# Shaping a minibinder against esterase FUS5

The most distinctive residue of this site was a serine in a Gly-x-Ser-x-Gly motif, the usual setting for an esterase nucleophile. The target was esterase FUS5 from Apioideae, possibly just one domain of it, and its partner was a 70-residue minibinder.

Target sequence: MKKSKVLCLHGGTSSAAHFKEQLQIWPSNVLEEMDLVFLDGPFLIDNIKVPTFRWYDTQDATKLDSTFNQSIAYIEETMAKLGPFDGVLGFSQGACIAAALPGMQAQH

Starting binder: MISIQKDGSWEGLIKTEKRLVIRGLRGTLKYEDLTEKDRKSINDMIEEIENQPASEISNFQPFVFARWKR

Here is the predicted structure of the unmutated complex.
């Protein structure tokens, strides 16, 4: 009866708004089963026309670990504030985060 | 219980991405209530990632959906 609540993580150089548009091509019967919450990554890249974000820095390898871990902490905090969530759906960079997140939560 | 699903291959991960994803997947194997199917799937993902050479440019394109029961 209650929908699955799912946090959605966009790809690199993208946004919550863009990911919401991207997912609209999915079948409506699949989307209707979920309550989707779209989150912008914590690192703003560009805001010339529209804001775009990333989850971690792939251009400066010395910063990738720290930005990745900052994003994990940010997502965990967001899920605690807006939760409980039943899952996380990610694309590209967001998919890397989504794949790692359950195991990193288990380490607490 | 945790289920991780991916559409597509694990291609396009740079070295640091590979390391961090594998670390996360190995952490997931510590959940005691994984089904045999989910445990095998996670181990297969780790093996696939370990066996691929690191990409020079980050170009990972799939969706990943991680789900858990409360």
């Amino acid at each position: 009866m209650k929908k699955s609540k799912v946090l959605c993580l966009h790809g690199g150089t993208s946004s919550a708004a863009h990911f919401k548009e991207q997912l609209q091509i999915w079948p409506s019967n699949v989307l209707e089963e979920m309550d989707l919450v779209f989150l912008d990554g914590p690192f703003l890249i560009d805001n010339i026309k529209v804001p775009t974000f990333r989850w971690y820095d792939t251009q400066d390898a010395t910063k990738l670990d720290s930005t990745f871990n900052q994003s994990i902490a940010y997502i965990e905090e967001t899920m605690a504030k807006l939760g409980p969530f039943d899952g996380v759906l990610g694309f590209s960079q967001g998919a890397c985060i989504a794949a790692a997140l359950p195991g990193m939560q288990a380490q607490h | 219980m945790i289920s991780i699903q991916k559409d597509g291959s694990w291609e396009g991960l740079i070295k640091t991405e590979k390391r961090l994803v594998i670390r996360g997947l190995r952490g997931t194997l510590k959940y005691e209530d994984l089904t045999e199917k989910d445990r095998k799937s996670i181990n297969d993902m780790i093996e696939e990632i370990e066996n691929q050479p690191a990409s020079e440019i980050s170009n990972f394109q799939p969706f990943v959906f991680a789900r858990w029961k409360r």

All structures and effects described here were computed, with each predicted complex judged at its interface, and none was measured.

In the starting model, a binder loop hydrogen-bonded to that serine, the target's Ser92. The binder's second strand then ran alongside target residues 86 to 90, pairing backbone to backbone, while its first helix stretched from the target's Tyr56 and Leu64 across Cys96 to Pro102 and Gly103. Each variant added a mutation to the best design so far, the incumbent, and was compared with it.

## Arg67Lys

The binder's Arg67, on the second strand, only grazed the target's Ser4, Asp86 and Gly87. With lysine in its place, the modelled interface was essentially unchanged, and the starting design remained the incumbent. Lysine still brushed Asp86 and Gly87. At such a marginal contact, either long, positively charged side chain seemed to serve.

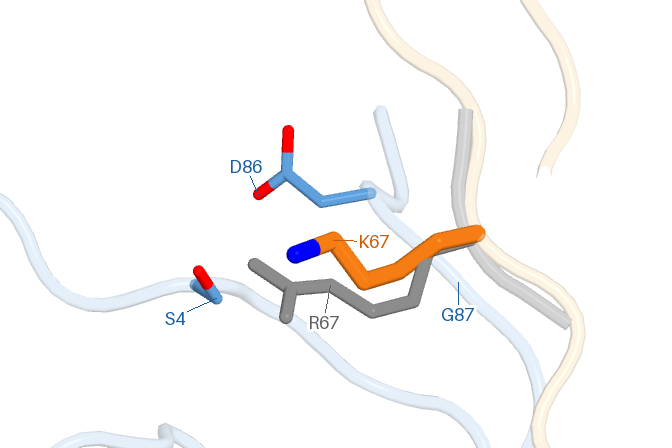
Arg67Lys, with the old side chain in gray, the new one in orange and the target's Ser4, Asp86 and Gly87 in blue. These views use one predicted model apiece and draw its polar contacts as dashes; the description keeps to bonds found in a majority of the models.

## Leu25Gly

Leu25, in the binder's first helix, made only glancing contact with the target's Ala99. The predicted effect of glycine was strongly negative, and the mutation was dropped. The variant could not be placed on the target with confidence. So faint a contact hardly explains this; more likely, losing a hydrophobic side chain and adding a flexible glycine unsettled the binder's own helix.

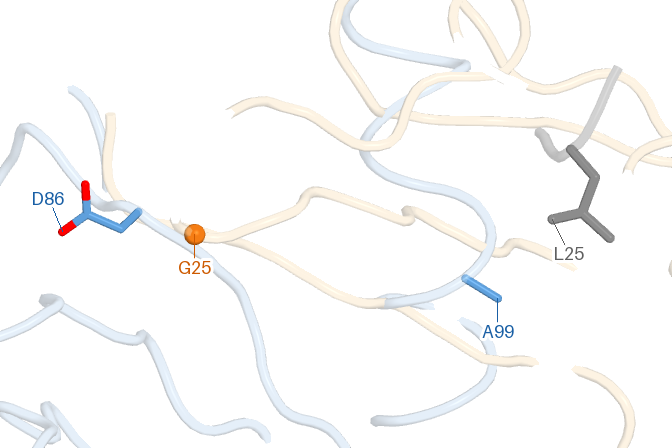
Leu25Gly laid onto the earlier pose, with the target's Asp86 and Ala99.

## Arg19Ser

On the same helix, Arg19 formed a salt bridge with the target's Asp65. Changing it to serine had a neutral predicted effect, so the incumbent stayed. Serine found no lasting partner, and the binder's Arg70 also lost its hydrogen bond to the backbone of the target's Phe85. The salt bridge apparently contributed little, as is common when water competes for the charges.

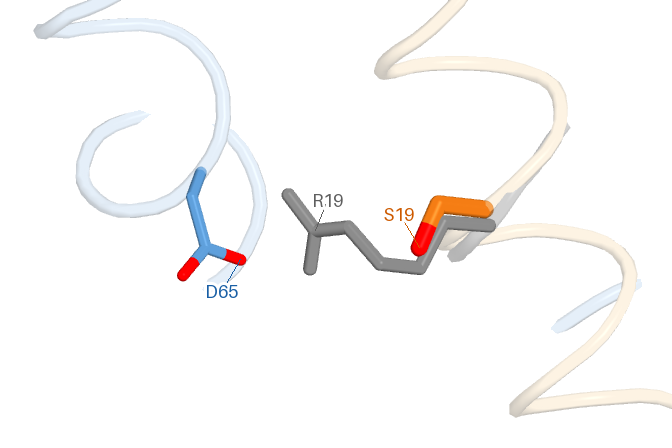
Arg19Ser with the target's Asp65.

## Glu17Asp

The binder's Glu17, early in the first helix, lay against the target's Tyr56 and hydrogen-bonded to it. When it was shortened to aspartate, the modelled interface deteriorated sharply, and glutamate was retained.

Aspartate lost Tyr56 and merely skimmed Cys96. Although the binder's Leu20 now met Tyr56, its Ile14 left the target's Leu64, its Ser58 left Thr58, and its Phe60 lost a backbone hydrogen bond to Ser92. The same charge on a shorter side chain probably could not reach far enough to anchor this end of the interface.

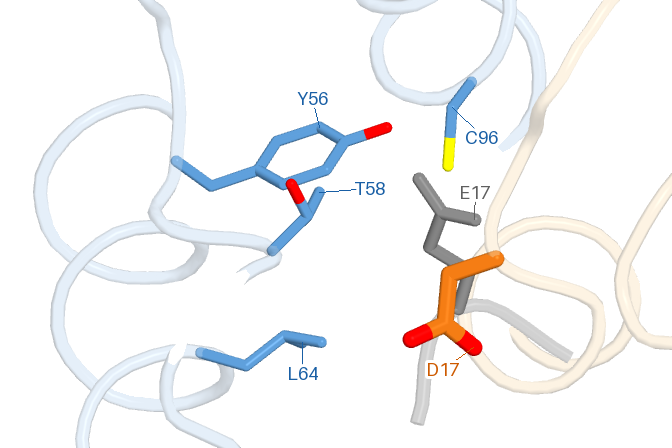
Glu17Asp with the target's Tyr56, Thr58, Leu64 and Cys96.

## Glu32Tyr

Glu32 sat in the loop just after the binder's first helix, with no persistent contact to the target. Tyrosine here had a positive predicted effect, and this variant became the incumbent.

The new side chain rested on the target's Pro102 and Ala106, and Tyr32 hydrogen-bonded to the Pro102 backbone. The binder's Tyr31 gave up its own bond to that backbone, Ala66 lost contact with Pro102, and Arg70 lost its bond to the target's Phe85. The net gain plausibly came from covering a nonpolar patch with an aromatic ring, something glutamate is poorly suited to do.

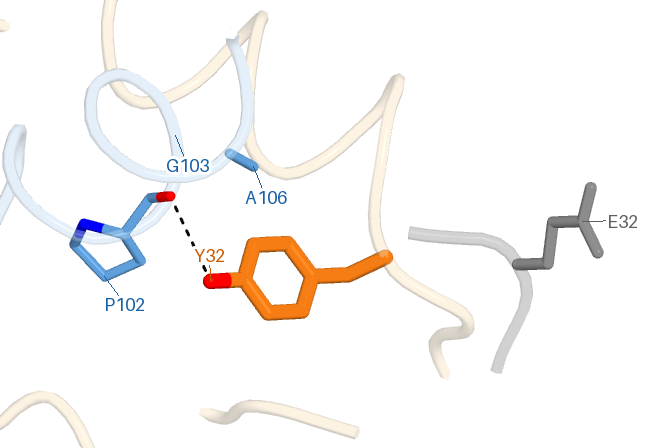
Glu32Tyr with the target's Pro102, Gly103 and Ala106, the old binder laid onto the new pose.

## Val21Ala

Val21, midway along the binder's first helix, was seated against the target's Cys96. Trimming it to alanine caused a large deterioration in the modelled interface, so valine stayed. No reliable pose emerged for the variant. Alanine is comfortable in helices, which suggests that the trouble was lost hydrophobic bulk where the helix met the target.

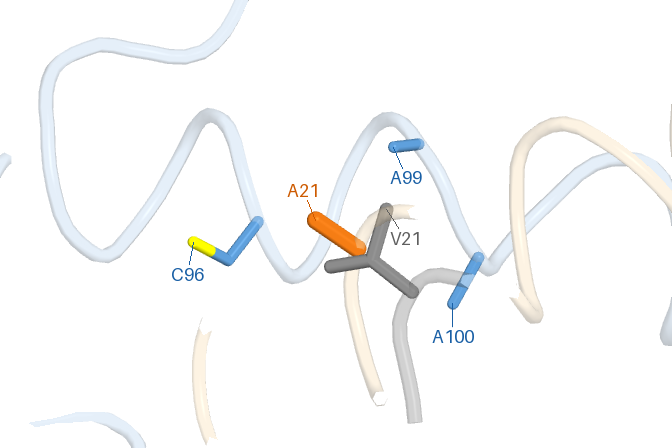
Val21Ala with the target's Cys96, Ala99 and Ala100.

## Gly27Asn

Farther along the helix, the binder's Gly27 came just within reach of the target's Gly103 and Gln107. Asparagine left the modelled interface about level with the incumbent's and was not adopted.

Asn27 leaned on Gly103 and hydrogen-bonded to its backbone and to Gln107. The binder's Ala66 regained Pro102, while Leu20 lost the target's Met104. The new bonds may simply have replaced bonds to water, bringing no net benefit.

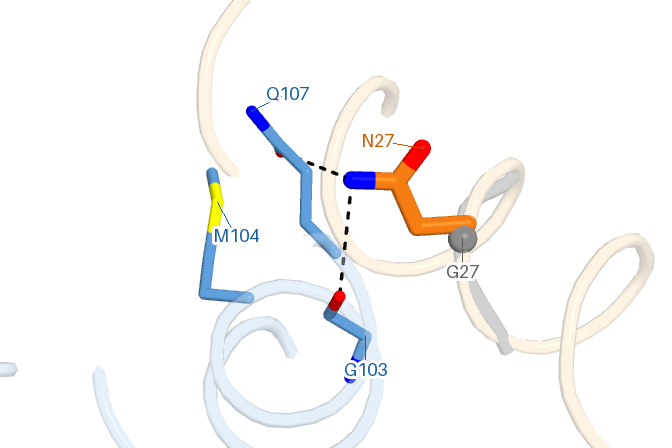
Gly27Asn with the target's Gly103, Met104 and Gln107.

## Leu20Met

In the incumbent, Leu20 of the first helix nestled against the target's Asp65, Phe68 and Met104. The predicted effect of methionine was negligible, and leucine was kept. Methionine touched the same residues, and the binder's Ala66 again reached Pro102. This patch seemed to accept a medium-sized hydrophobic side chain whether branched or not.

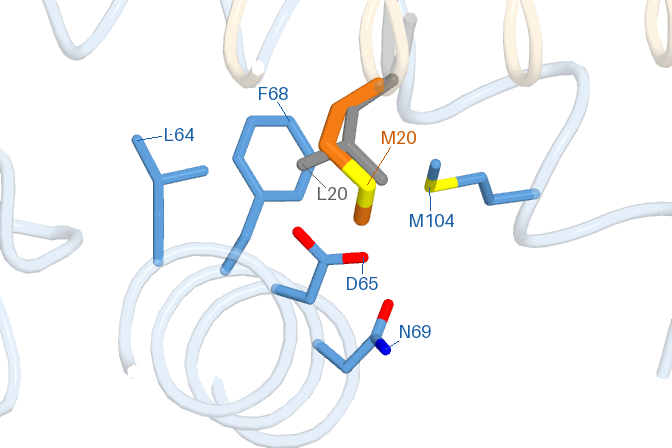
Leu20Met with the target's Asp65, Phe68 and Met104.

## Phe65Leu

Phe65, on the binder's second strand, covered the target's Val6, Met34, Gly87, Val88 and Leu89. With leucine, the modelled interface neither improved nor deteriorated appreciably, and the incumbent stood. Leu65 held on to Leu89 alone, while the binder's Ala66 picked up Pro102. Backbone pairing may have held the strand well enough for a smaller hydrophobic residue to suffice.

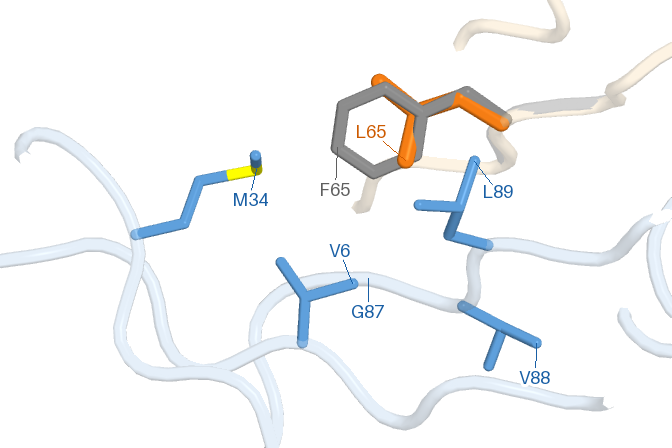
Phe65Leu with the target's Val6, Met34, Gly87, Val88 and Leu89.

## Phe63Gln

On the same face of that strand, Phe63 sat in a hydrophobic cluster formed by the target's Phe19, Leu23, Trp26, Leu89 and Phe91. Glutamine made little predicted difference and was not carried forward. It kept only the contact with Phe91. The contacts do not explain why so much packing could be spared, though the strand's backbone bonds may again have compensated.

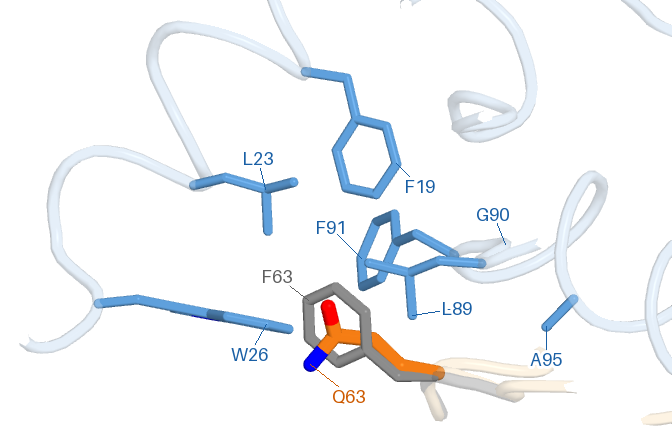
Phe63Gln with the target's Phe19, Leu23, Trp26, Leu89 and Phe91.

## Ile4Val

Ile4, in the binder's first strand, lightly touched the target's Ala99. The modelled interface held steady with valine, leaving the incumbent in place. Valine made the same faint contact. Both residues are beta-branched and suit strands, and the missing methyl group apparently did little for the interface.

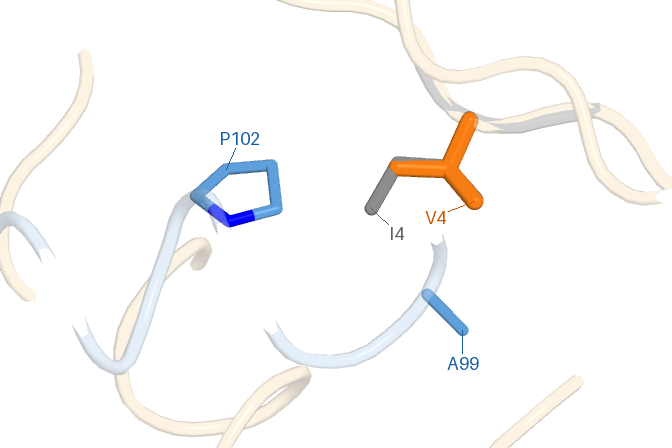
Ile4Val with the target's Ala99 and Pro102.

## Thr28Pro

Late in the binder's first helix, Thr28 hydrogen-bonded to the backbone of the target's Gly103. Proline had a large negative predicted effect and was discarded.

Pro28 still lay against Gly103, but without the hydrogen bond. The binder's Leu20 and Arg23 both came away from the target's Met104, and Tyr32 no longer packed against Pro102, although Ala66 now did. Proline lacks both a hydroxyl and a backbone NH, so the lost bond and a distorted helix could each have contributed.

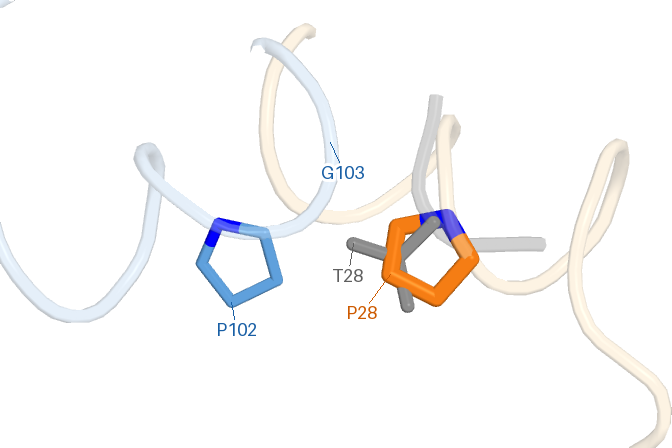
Thr28Pro with the target's Pro102 and Gly103.

## Glu17Pro

This variant returned to Glu17, the helix residue that rested on and hydrogen-bonded to the target's Tyr56. With proline the modelled interface deteriorated, though less than with aspartate, and glutamate again remained.

Pro17 made nonpolar contact with Tyr56, Leu64 and Phe68. The binder's Trp10 gained the target's Ala95 and Cys96, and Leu25 settled onto Ala99, but Ile14 lost Leu64, Arg23 lost Met104, and Ser58 lost Thr58. Both replacements at this position thus gave up the Tyr56 hydrogen bond and loosened the same neighbouring contacts. Proline's extra packing may have softened the loss.

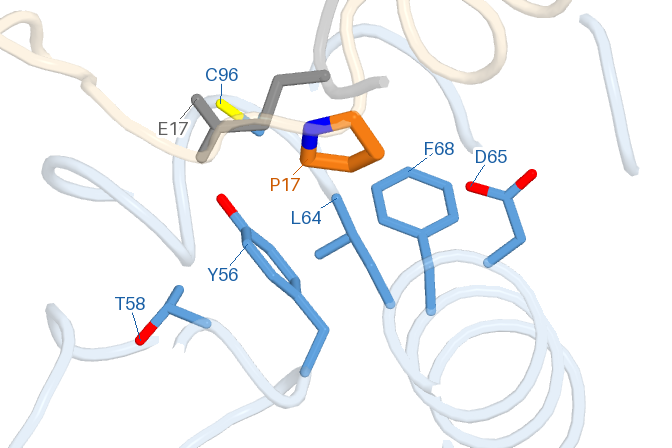
Glu17Pro with the target's Tyr56, Leu64 and Phe68.

## Arg23Ser

Arg23, in the binder's first helix, lay across the target's Met104. Serine produced no meaningful change in the modelled interface, and arginine was left in place. The shorter side chain scarcely reached Met104, suggesting that this contact was dispensable by itself.

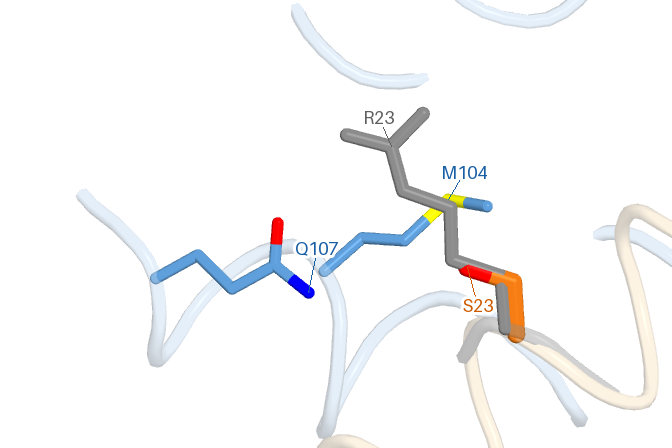
Arg23Ser with the target's Met104 and Gln107.

## Ser3Thr

Ser3, on the binder's first strand, had no regular partner on the target. The predicted effect of threonine was neutral, and the incumbent was unchanged. Threonine also stayed clear of the target, so its added methyl presumably had nothing to contribute there.

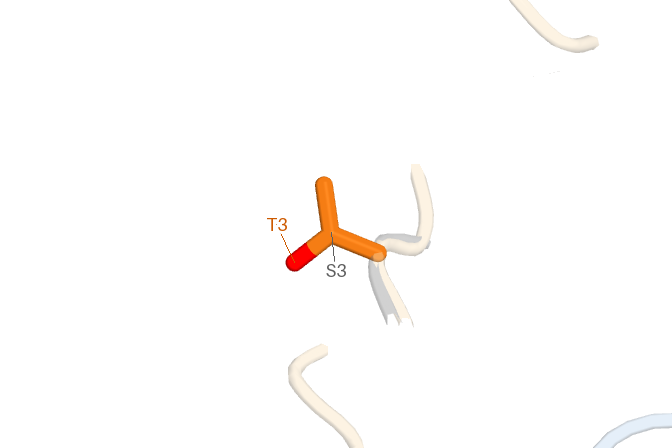
Ser3Thr, with no target residue close enough to be drawn.

## Pro62Gly

Pro62, in the loop leading into the binder's second strand, made a backbone-to-backbone hydrogen bond with the target's Ser92. With glycine the modelled interface improved, and this variant took over as the incumbent.

Gly62 preserved the Ser92 bond. Next door, the binder's Gln61 now packed against the target's Phe91, and Leu25 closed onto Ala99. Removing the proline ring probably freed the loop to settle more snugly against the target.

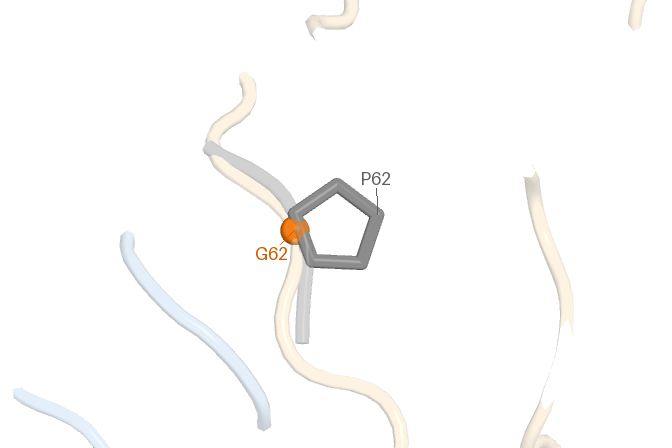
Pro62Gly, with no target residue close enough to be drawn.

## The resulting design

The best design carried Glu32Tyr and Pro62Gly. Its interface was predicted with confidence and was greatly improved over that of the starting model.

Final binder: MISIQKDGSWEGLIKTEKRLVIRGLRGTLKYYDLTEKDRKSINDMIEEIENQPASEISNFQGFVFARWKR

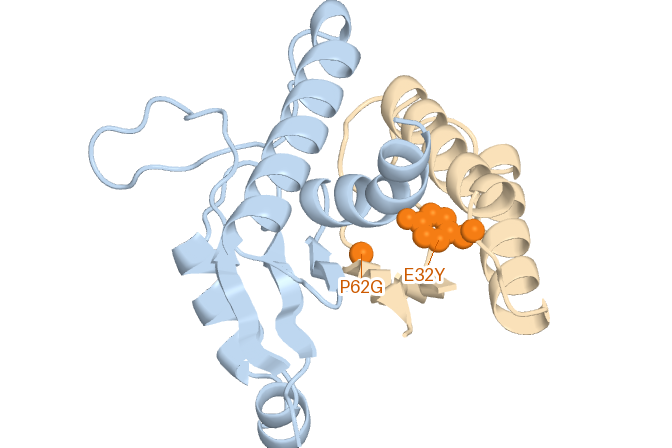
The final complex, with the target in pale blue, the binder in pale orange and the side chains that differ from the start as orange spheres.

## What this target wanted from a binder

The predictions favored a well-seated first helix. On the binder, that meant glutamate at 17, long enough to hydrogen-bond to the target's Tyr56; hydrophobic bulk at 21 and 25, beside Cys96 and Ala99; and threonine at 28, bonding to the Gly103 backbone. Just past the helix, they favored tyrosine at 32, covering Pro102 and Ala106. At 62, glycine was preferred to proline next to the target's Ser92.

The binder's Val64, Ala66 and Trp68 paired with the backbone of the target's Gly90, Val88 and Asp86 in both the starting and final models, though none was mutated. The strand's phenylalanines at 63 and 65 each tolerated the replacement tried. So did binder positions 3, 4, 20 and 67, while removing the salt bridge at 19, trimming 23 or adding hydrogen bonds at 27 made little predicted difference.

The changes to avoid, by these predictions, were shortening Glu17, shrinking Val21 or Leu25, and placing proline at 17 or 28.